The target is a HEPN domain-containing protein from Methanomicrobiales, or possibly one domain of it. Its site is a mostly helical surface where aromatic and aliphatic side chains lie among charged ones, bordered by loops and the N-terminus.

Target sequence: MIFSWSQFVEIAEYLKEQGDNNQIPQEAAYRCSVSRAYYGAYRHAQNYAKDESSYMPETNGTDHVRLREWFEDKNMTPISRRLRRLHQWRKECDYNEPFQNIPNLLMCVQNSISTARDIIASLK

The starting minibinder has three helices and a trailing loop: QGLYSTEERRQAVIASLRKAERKSREYLAENAGDPGSKEVRDIRIQLRFNRLMREAIEADDYDKIMRIMADPSLDPSDDDQ

Structure prediction before any mutation:
């Protein structure tokens, strides 16, 4: 069964654009964009792993790490590293107090969207 | 040029959300016999989020977009932390 999870990367790009155009406060738009880019890529990779092996991953919070380990076991280390990078960027955006460093946050958004698209393009 | 890119992106995200809504409804119909599974629950949340976001984007309702993004009941990620 195939779900479309790539819409979250499209939402991420949309939110970034609204932040760039000052339609939404930039910090909030960019933080939300990072979060959705990760979620889209993570669920896409999770579905790929389920479809590829008929394997049922854990359904708790440890699945983020277990999925990366699954990709390592399949000799797909670049996917695992990209998922780890994305997860780290999301955590930085979720746990920080209001940031005064918008240029660095914009870089995280750009990297998160690009990395999420790379993961999705790689896992067909 | 910037206007076309902006409107093209807006229409693309709307179309992507409509497609995701259709896929989610199809999945839920096919799995009506297993309503308690985590995957069914996650897809119900995704469907609700996608519909609300699409409606808000169609209306250019930026306050609603931010409320949807901030609403934990619409976040299908299962972070226990």
């Amino acid at each position: 069964m195939i779900f479309s999870w790539s819409q979250f990367v499209e939402i991420a790009e949309y939110l970034k654009e609204q932040g760039d155009n000052n339609q939404i406060p930039q910090e909030a738009a960019y933080r939300c964009s990072v979060s959705r880019a990760y979620y889209g890529a993570y669920r896409h990779a999770q579905n790929y792993a389920k479809d590829e092996s008929s394997y049922m991953p854990e359904t708790n919070g440890t699945d983020h790490v277990r999925l990366r380990e699954w990709f390592e076991d399949k000799n797909m280390t670049p996917i695992s590293r990209r998922l780890r990078r994305l997860h780290q960027w999301r955590k930085e955006c979720d746990y920080n107090e209001p940031f005064q460093n918008i240029p660095n946050l914009l870089m995280c958004v750009q990297n998160s969207i690009s990395t999420a698209r790379d993961i999705i393009a790689s896992l067909k | 040029q910037g206007l076309y890119s902006t409107e093209e992106r807006r229409q693309a995200v709307i179309a992507s959300l409509r497609k995701a809504e259709r896929k989610s409804r199809e999945y839920l119909a096919e799995n009506a016999g297993d309503p308690g599974s985590k995957e069914v629950r996650d897809i119900r949340i995704q469907l609700r989020f996608n519909r609300l976001m699409r409606e808000a984007i169609e209306a250019d309702d930026y306050d609603k977009i931010m409320r949807i993004m901030a609403d934990p009941s619409l976040d299908p990620s299962d972070d226990d932390q």

All structures and binding effects here are computed, and none has been tested experimentally. Each step mutates the template, meaning the best design so far.

Step 1 changes binder tyrosine 62 to phenylalanine and leucine 74 to phenylalanine. The tyrosine, in helix 3, rests against target Gln18, Gln23 and Ile24, while the loop leucine grazes target Arg36. The variant is expected to be a much weaker binder and is dropped. The pose shifts, the ring at 62 loses target Gln23, and the one at 74 makes little contact. The missing hydroxyl may have suited those glutamines, though either mutation could be responsible.

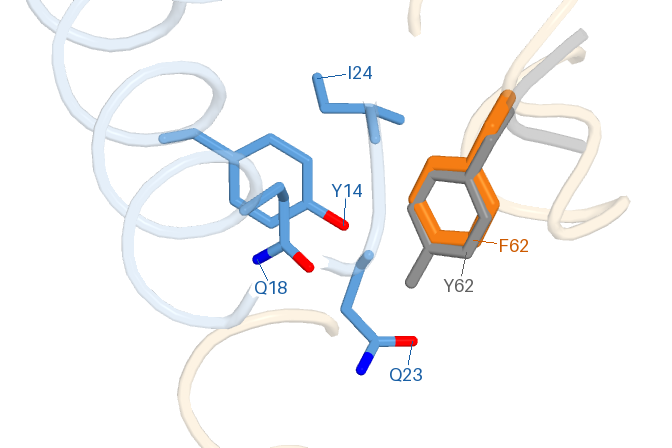
Tyrosine 62 to phenylalanine near target Tyr14, Gln18, Gln23 and Ile24, with the old side chain gray, the new one orange and target residues blue. Only one of the repeated predictions is pictured each time, with dashes for its possible hydrogen bonds; the discussion ignores those that don't recur across predictions.

Step 2 takes binder serine 16 to tyrosine and asparagine 50 to phenylalanine. The serine, in helix 1, touches target Gln7, and the asparagine, in helix 2, brushes Gln7 and Phe8. By the model, binding becomes far less likely, so the template stays. The new rings reach target Glu10 and Phe3, but binder Tyr27 and Ile65 lose contacts, suggesting that the bulk disturbs the fit elsewhere.

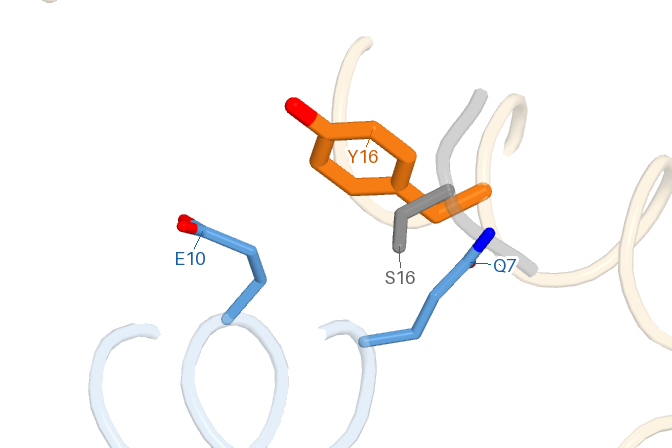
Serine 16 to tyrosine, with target Gln7 and Glu10.

In step 3, binder threonine 6 goes to histidine and methionine 69 to lysine. The threonine hydrogen-bonds to target Glu17, and the methionine lies against target Leu15, Cys32 and Arg36. A much weaker binder is expected, and the pair is discarded. The model finds no reliable placement, perhaps because lysine brings positive charge into a nonpolar patch beside an arginine.

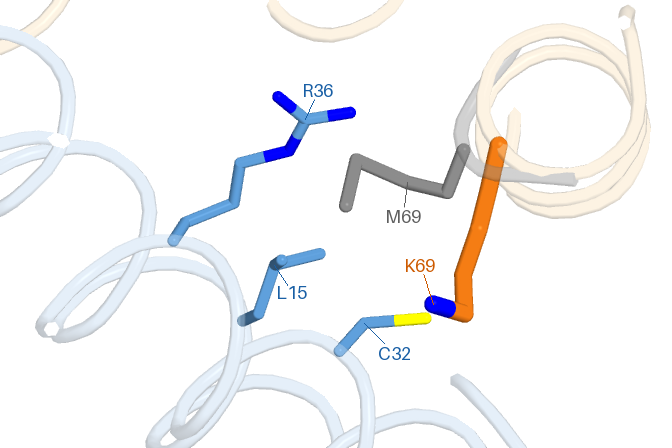
Methionine 69 to lysine, overlaid on the template's pose near target Leu15, Cys32 and Arg36.

Step 4 mutates binder asparagine 50 to aspartate and serine 77 to glycine. The asparagine skims target Gln7 and Phe8, and the loop serine touches target Tyr39. This design is expected to be a stronger binder and becomes the template. Binder Asp50 hydrogen-bonds to target Gln7. Binder Gly77 has no lasting contact, but its neighbor Asp78 gains a hydrogen bond to target His64 and a salt bridge to Arg90. Both the carboxylate and a more flexible loop could contribute.

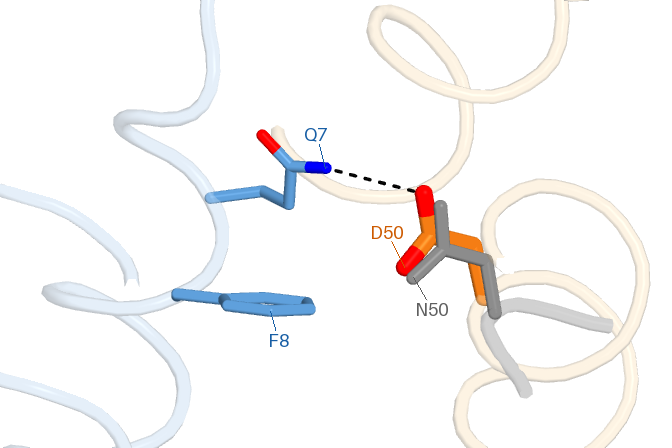
Asparagine 50 to aspartate, with target Gln7 and Phe8.

Step 5 combines binder leucine 17 to methionine with tyrosine 62 to glutamate. The leucine meets target Gln7 and Ile11, and the tyrosine spans target Gln18, Gln23 and Ile24. The model makes this variant far less likely to bind, and it is set aside. In a shifted pose, the new residues keep only target Ile11 and Ile24, respectively. Both replacements tried at 62 lose contacts, which hints that tyrosine's ring and hydroxyl work together.

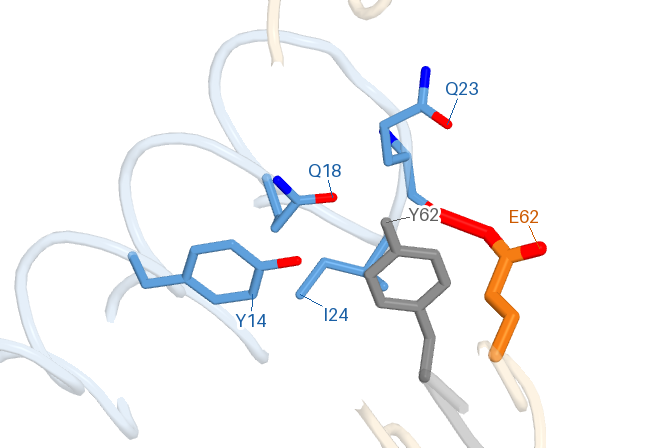
Tyrosine 62 to glutamate, with target Tyr14, Gln18, Gln23 and Ile24.

For step 6, the binder mutations are serine 24 to alanine and glutamine 46 to alanine. The serine only just reaches target Phe3, and the glutamine sits against target Trp5. The result is more likely to bind, by the model, and both mutations carry forward. Both alanines contact target Phe3, the one at 46 keeps Trp5, and binder Glu39 gains a salt bridge to target Arg43. Nonpolar methyl groups probably suit these aromatic rings better than polar side chains do.

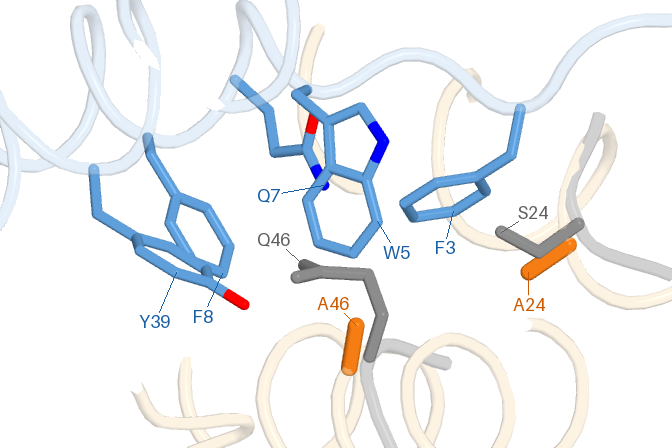
Glutamine 46 to alanine and serine 24 to alanine, with target Phe3, Trp5, Gln7, Phe8 and Tyr39.

Step 7 changes binder valine 13 to alanine and phenylalanine 49 to aspartate. The valine nestles among target Glu10, Ile11 and Tyr14, and the phenylalanine covers target Phe8, Ile11 and Arg36. The expectation is a far weaker binder, leaving the template unchanged. No dependable pose emerges, plausibly because both mutations strip hydrophobic cover from target Ile11.

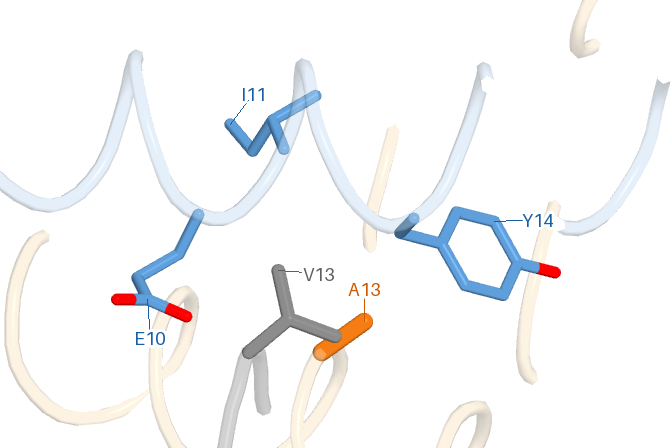
Valine 13 to alanine, with target Glu10, Ile11 and Tyr14.

Step 8 takes binder glutamate 39 to methionine and isoleucine 57 to phenylalanine, both in helix 2. The glutamate forms salt bridges with target Arg43 and Lys50, and the isoleucine leans on target Tyr14. Binding is much less likely, by the model, and neither mutation is kept. The binder cannot be placed with confidence. Lost charge pairing or crowding at target Tyr14 could explain it.

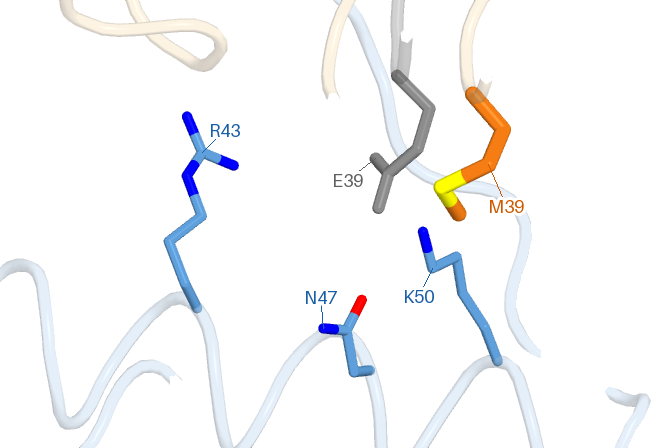
Glutamate 39 to methionine, with target Arg43, Asn47 and Lys50.

In step 9, binder phenylalanine 49 goes to glutamine and proline 76 to aspartate. The phenylalanine touches target Phe8, Ile11 and Arg36, and the loop proline touches Phe8 and Tyr39. This variant is expected to be a weaker binder, so the template holds. The glutamine hydrogen-bonds to target Arg36, while the aspartate hardly reaches Tyr39. That bond seems poor compensation for the lost nonpolar contacts.

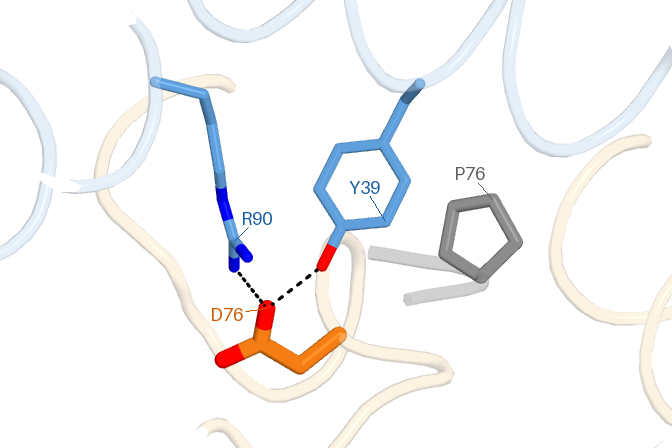
Proline 76 to aspartate near target Tyr39 and Arg90, with the old binder overlaid on the new pose.

Step 10 mutates binder proline 76 to glycine and aspartate 80 to asparagine. The proline lies against target Phe8 and Tyr39. The aspartate contacts target His64, hydrogen-bonds to His87 and makes a backbone hydrogen bond with Tyr95. By the model, the variant is less likely to bind, and it is dropped. The glycine merely grazes target Tyr39, the asparagine finds no stable partner, and binder Asp78 loses its salt bridge to target Arg90. The loop may depend on proline's rigid ring, on the negative charge, or on both.

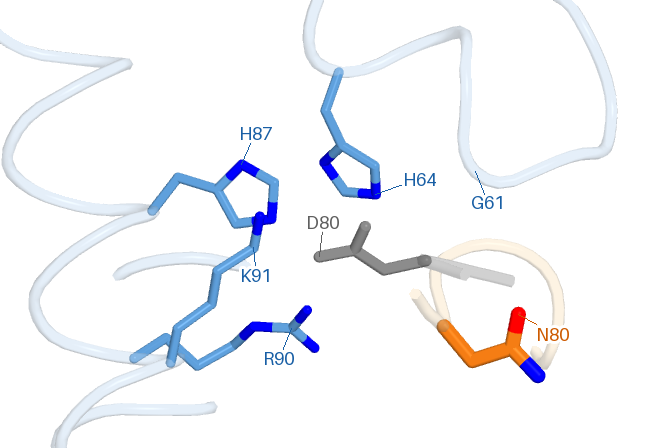
Aspartate 80 to asparagine, with target Gly61, His64, His87, Arg90 and Lys91.

Step 11 pairs binder arginine 9 to glutamine with lysine 38 to proline. The arginine touches target Glu13 and forms a salt bridge with Glu17. The lysine touches target Thr59 and sits near the like-charged Arg43. A weaker binder is expected, and the template remains. The glutamine keeps only target Glu13, and the proline holds no consistent contact. Losing the salt bridge, or putting proline in a helix, may outweigh any relief from repulsion.

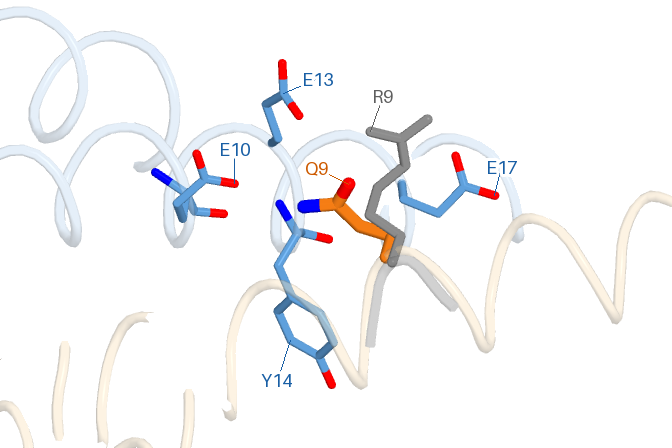
Arginine 9 to glutamine, with target Glu10, Glu13, Tyr14 and Glu17.

Step 12 changes binder valine 13 to arginine and glutamate 26 to leucine. The valine fits against target Glu10, Ile11 and Tyr14, and the glutamate meets target Met1. The model rates binding as far less likely, so the pair is discarded. There is no trustworthy pose to inspect. Taken with step 7, this suggests that position 13 needs a medium-sized hydrophobic residue, although neither step isolates it.

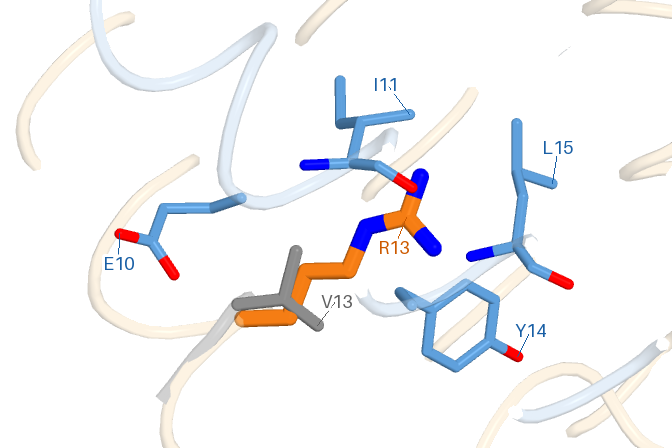
Valine 13 to arginine, overlaid on the template's pose near target Glu10, Ile11, Tyr14 and Leu15.

Step 13 takes binder serine 16 to alanine and isoleucine 43 to valine. The serine now touches target Glu10, and the isoleucine, in helix 2, touches target Phe3. The variant is about as likely to bind as the template, by the model, and is not adopted. Both contacts survive, probably because each side chain stays close to its original size.

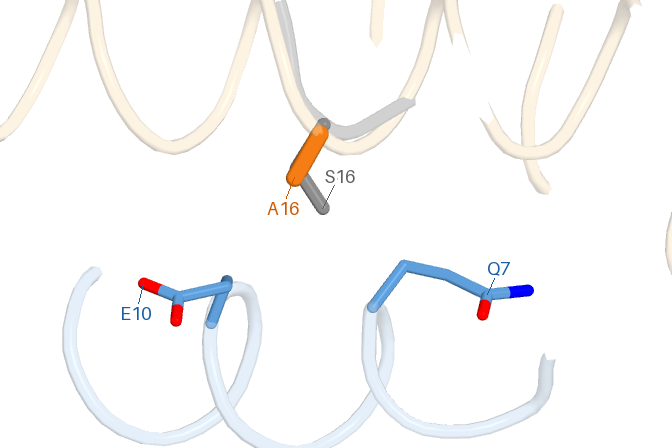
Serine 16 to alanine, with target Gln7 and Glu10.

In step 14, binder threonine 6 goes to aspartate and alanine 24 to methionine. The threonine by now only brushes target Asn21, and the alanine contacts target Phe3. Expected binding is essentially unchanged, and the template stays. The aspartate lies near the like-charged target Glu17, while the methionine keeps Phe3. Both positions appear tolerant, unless their effects cancel.

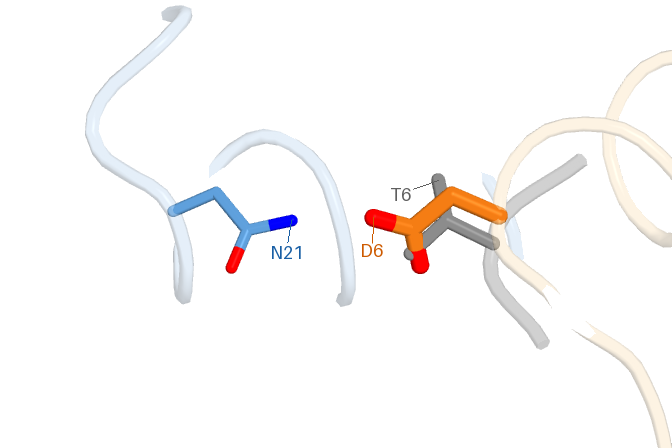
Threonine 6 to aspartate, with target Asn21.

Step 15 mutates binder lysine 23 to glutamate and methionine 69 to alanine. The lysine skims target Met1 through Ser4, and the methionine touches target Leu15, Cys32 and Arg36. The design is expected to be a stronger binder and takes over as the template. The glutamate settles against target Ile2 and Phe3, while the alanine keeps Leu15 and Cys32 but gives up Arg36. Binder Met66 also gains target Pro25, so a smaller residue at 69 may let helix 3 seat better, though the credit cannot be divided.

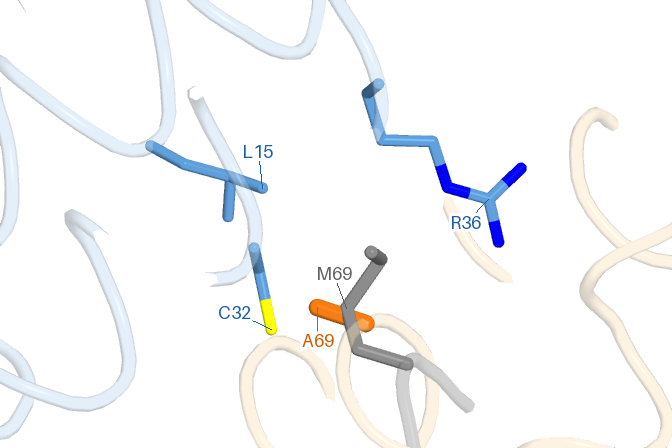
Methionine 69 to alanine, with target Leu15, Cys32 and Arg36.

Step 16 combines binder alanine 24 to valine with isoleucine 43 to aspartate. Both original residues contact target Phe3, and the isoleucine also meets Trp5. By the model, this variant is much less likely to bind, and it is set aside. The valine keeps target Phe3, but the aspartate turns to hydrogen-bond with target Tyr39 and form a salt bridge with Arg43. The pose shifts, and binder Val13 loses target Glu10 and Ile11. Since position 24 tolerated methionine, placing charge at the aromatic patch is the likelier cause.

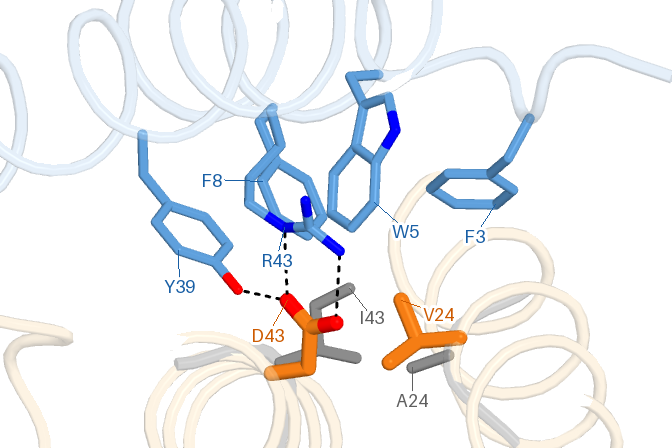
Isoleucine 43 to aspartate and alanine 24 to valine near target Phe3, Trp5, Phe8, Tyr39 and Arg43, with the old binder overlaid on the new pose.

The best design is the template from step 15, which carries the mutations of steps 4, 6 and 15. It is expected to be a far stronger binder than the start, and its interface is modeled with confidence.

Final sequence: QGLYSTEERRQAVIASLRKAEREAREYLAENAGDPGSKEVRDIRIALRFDRLMREAIEADDYDKIMRIAADPSLDPGDDDQ

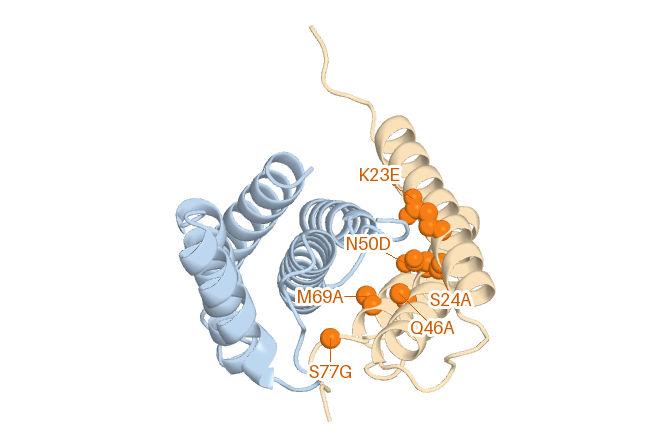
The whole final complex, with the target pale blue, the binder pale orange and side chains that differ from the start as orange spheres.

The predictions favor a hydrophobic center, with binder Val13 and Phe49 covering target Ile11 and its neighbors. Target Phe3, Trp5 and Phe8 suit nonpolar partners: alanine or methionine at binder position 24, isoleucine or valine at 43, alanine at 46 and proline at 76. On helix 3, the favored design keeps tyrosine at 62 against target Gln18, Gln23 and Ile24, and has alanine at 69 against Leu15 and Cys32.

Around this center, the predictions favor matched polar groups. Binder Arg9 pairs with target Glu17, binder Glu39 with target Arg43 and Lys50, and binder Asp50 with target Gln7. Binder Glu23 lies along the target's N-terminus, and the binder's loop has Gly77 and Asp80. Because mutations came in pairs, each preference is an inference. The model's results argue against charged residues at binder positions 13, 43, 49 and 69, adding rings at 16 and 50 together, and trading nonpolar contact for a new hydrogen bond or salt bridge.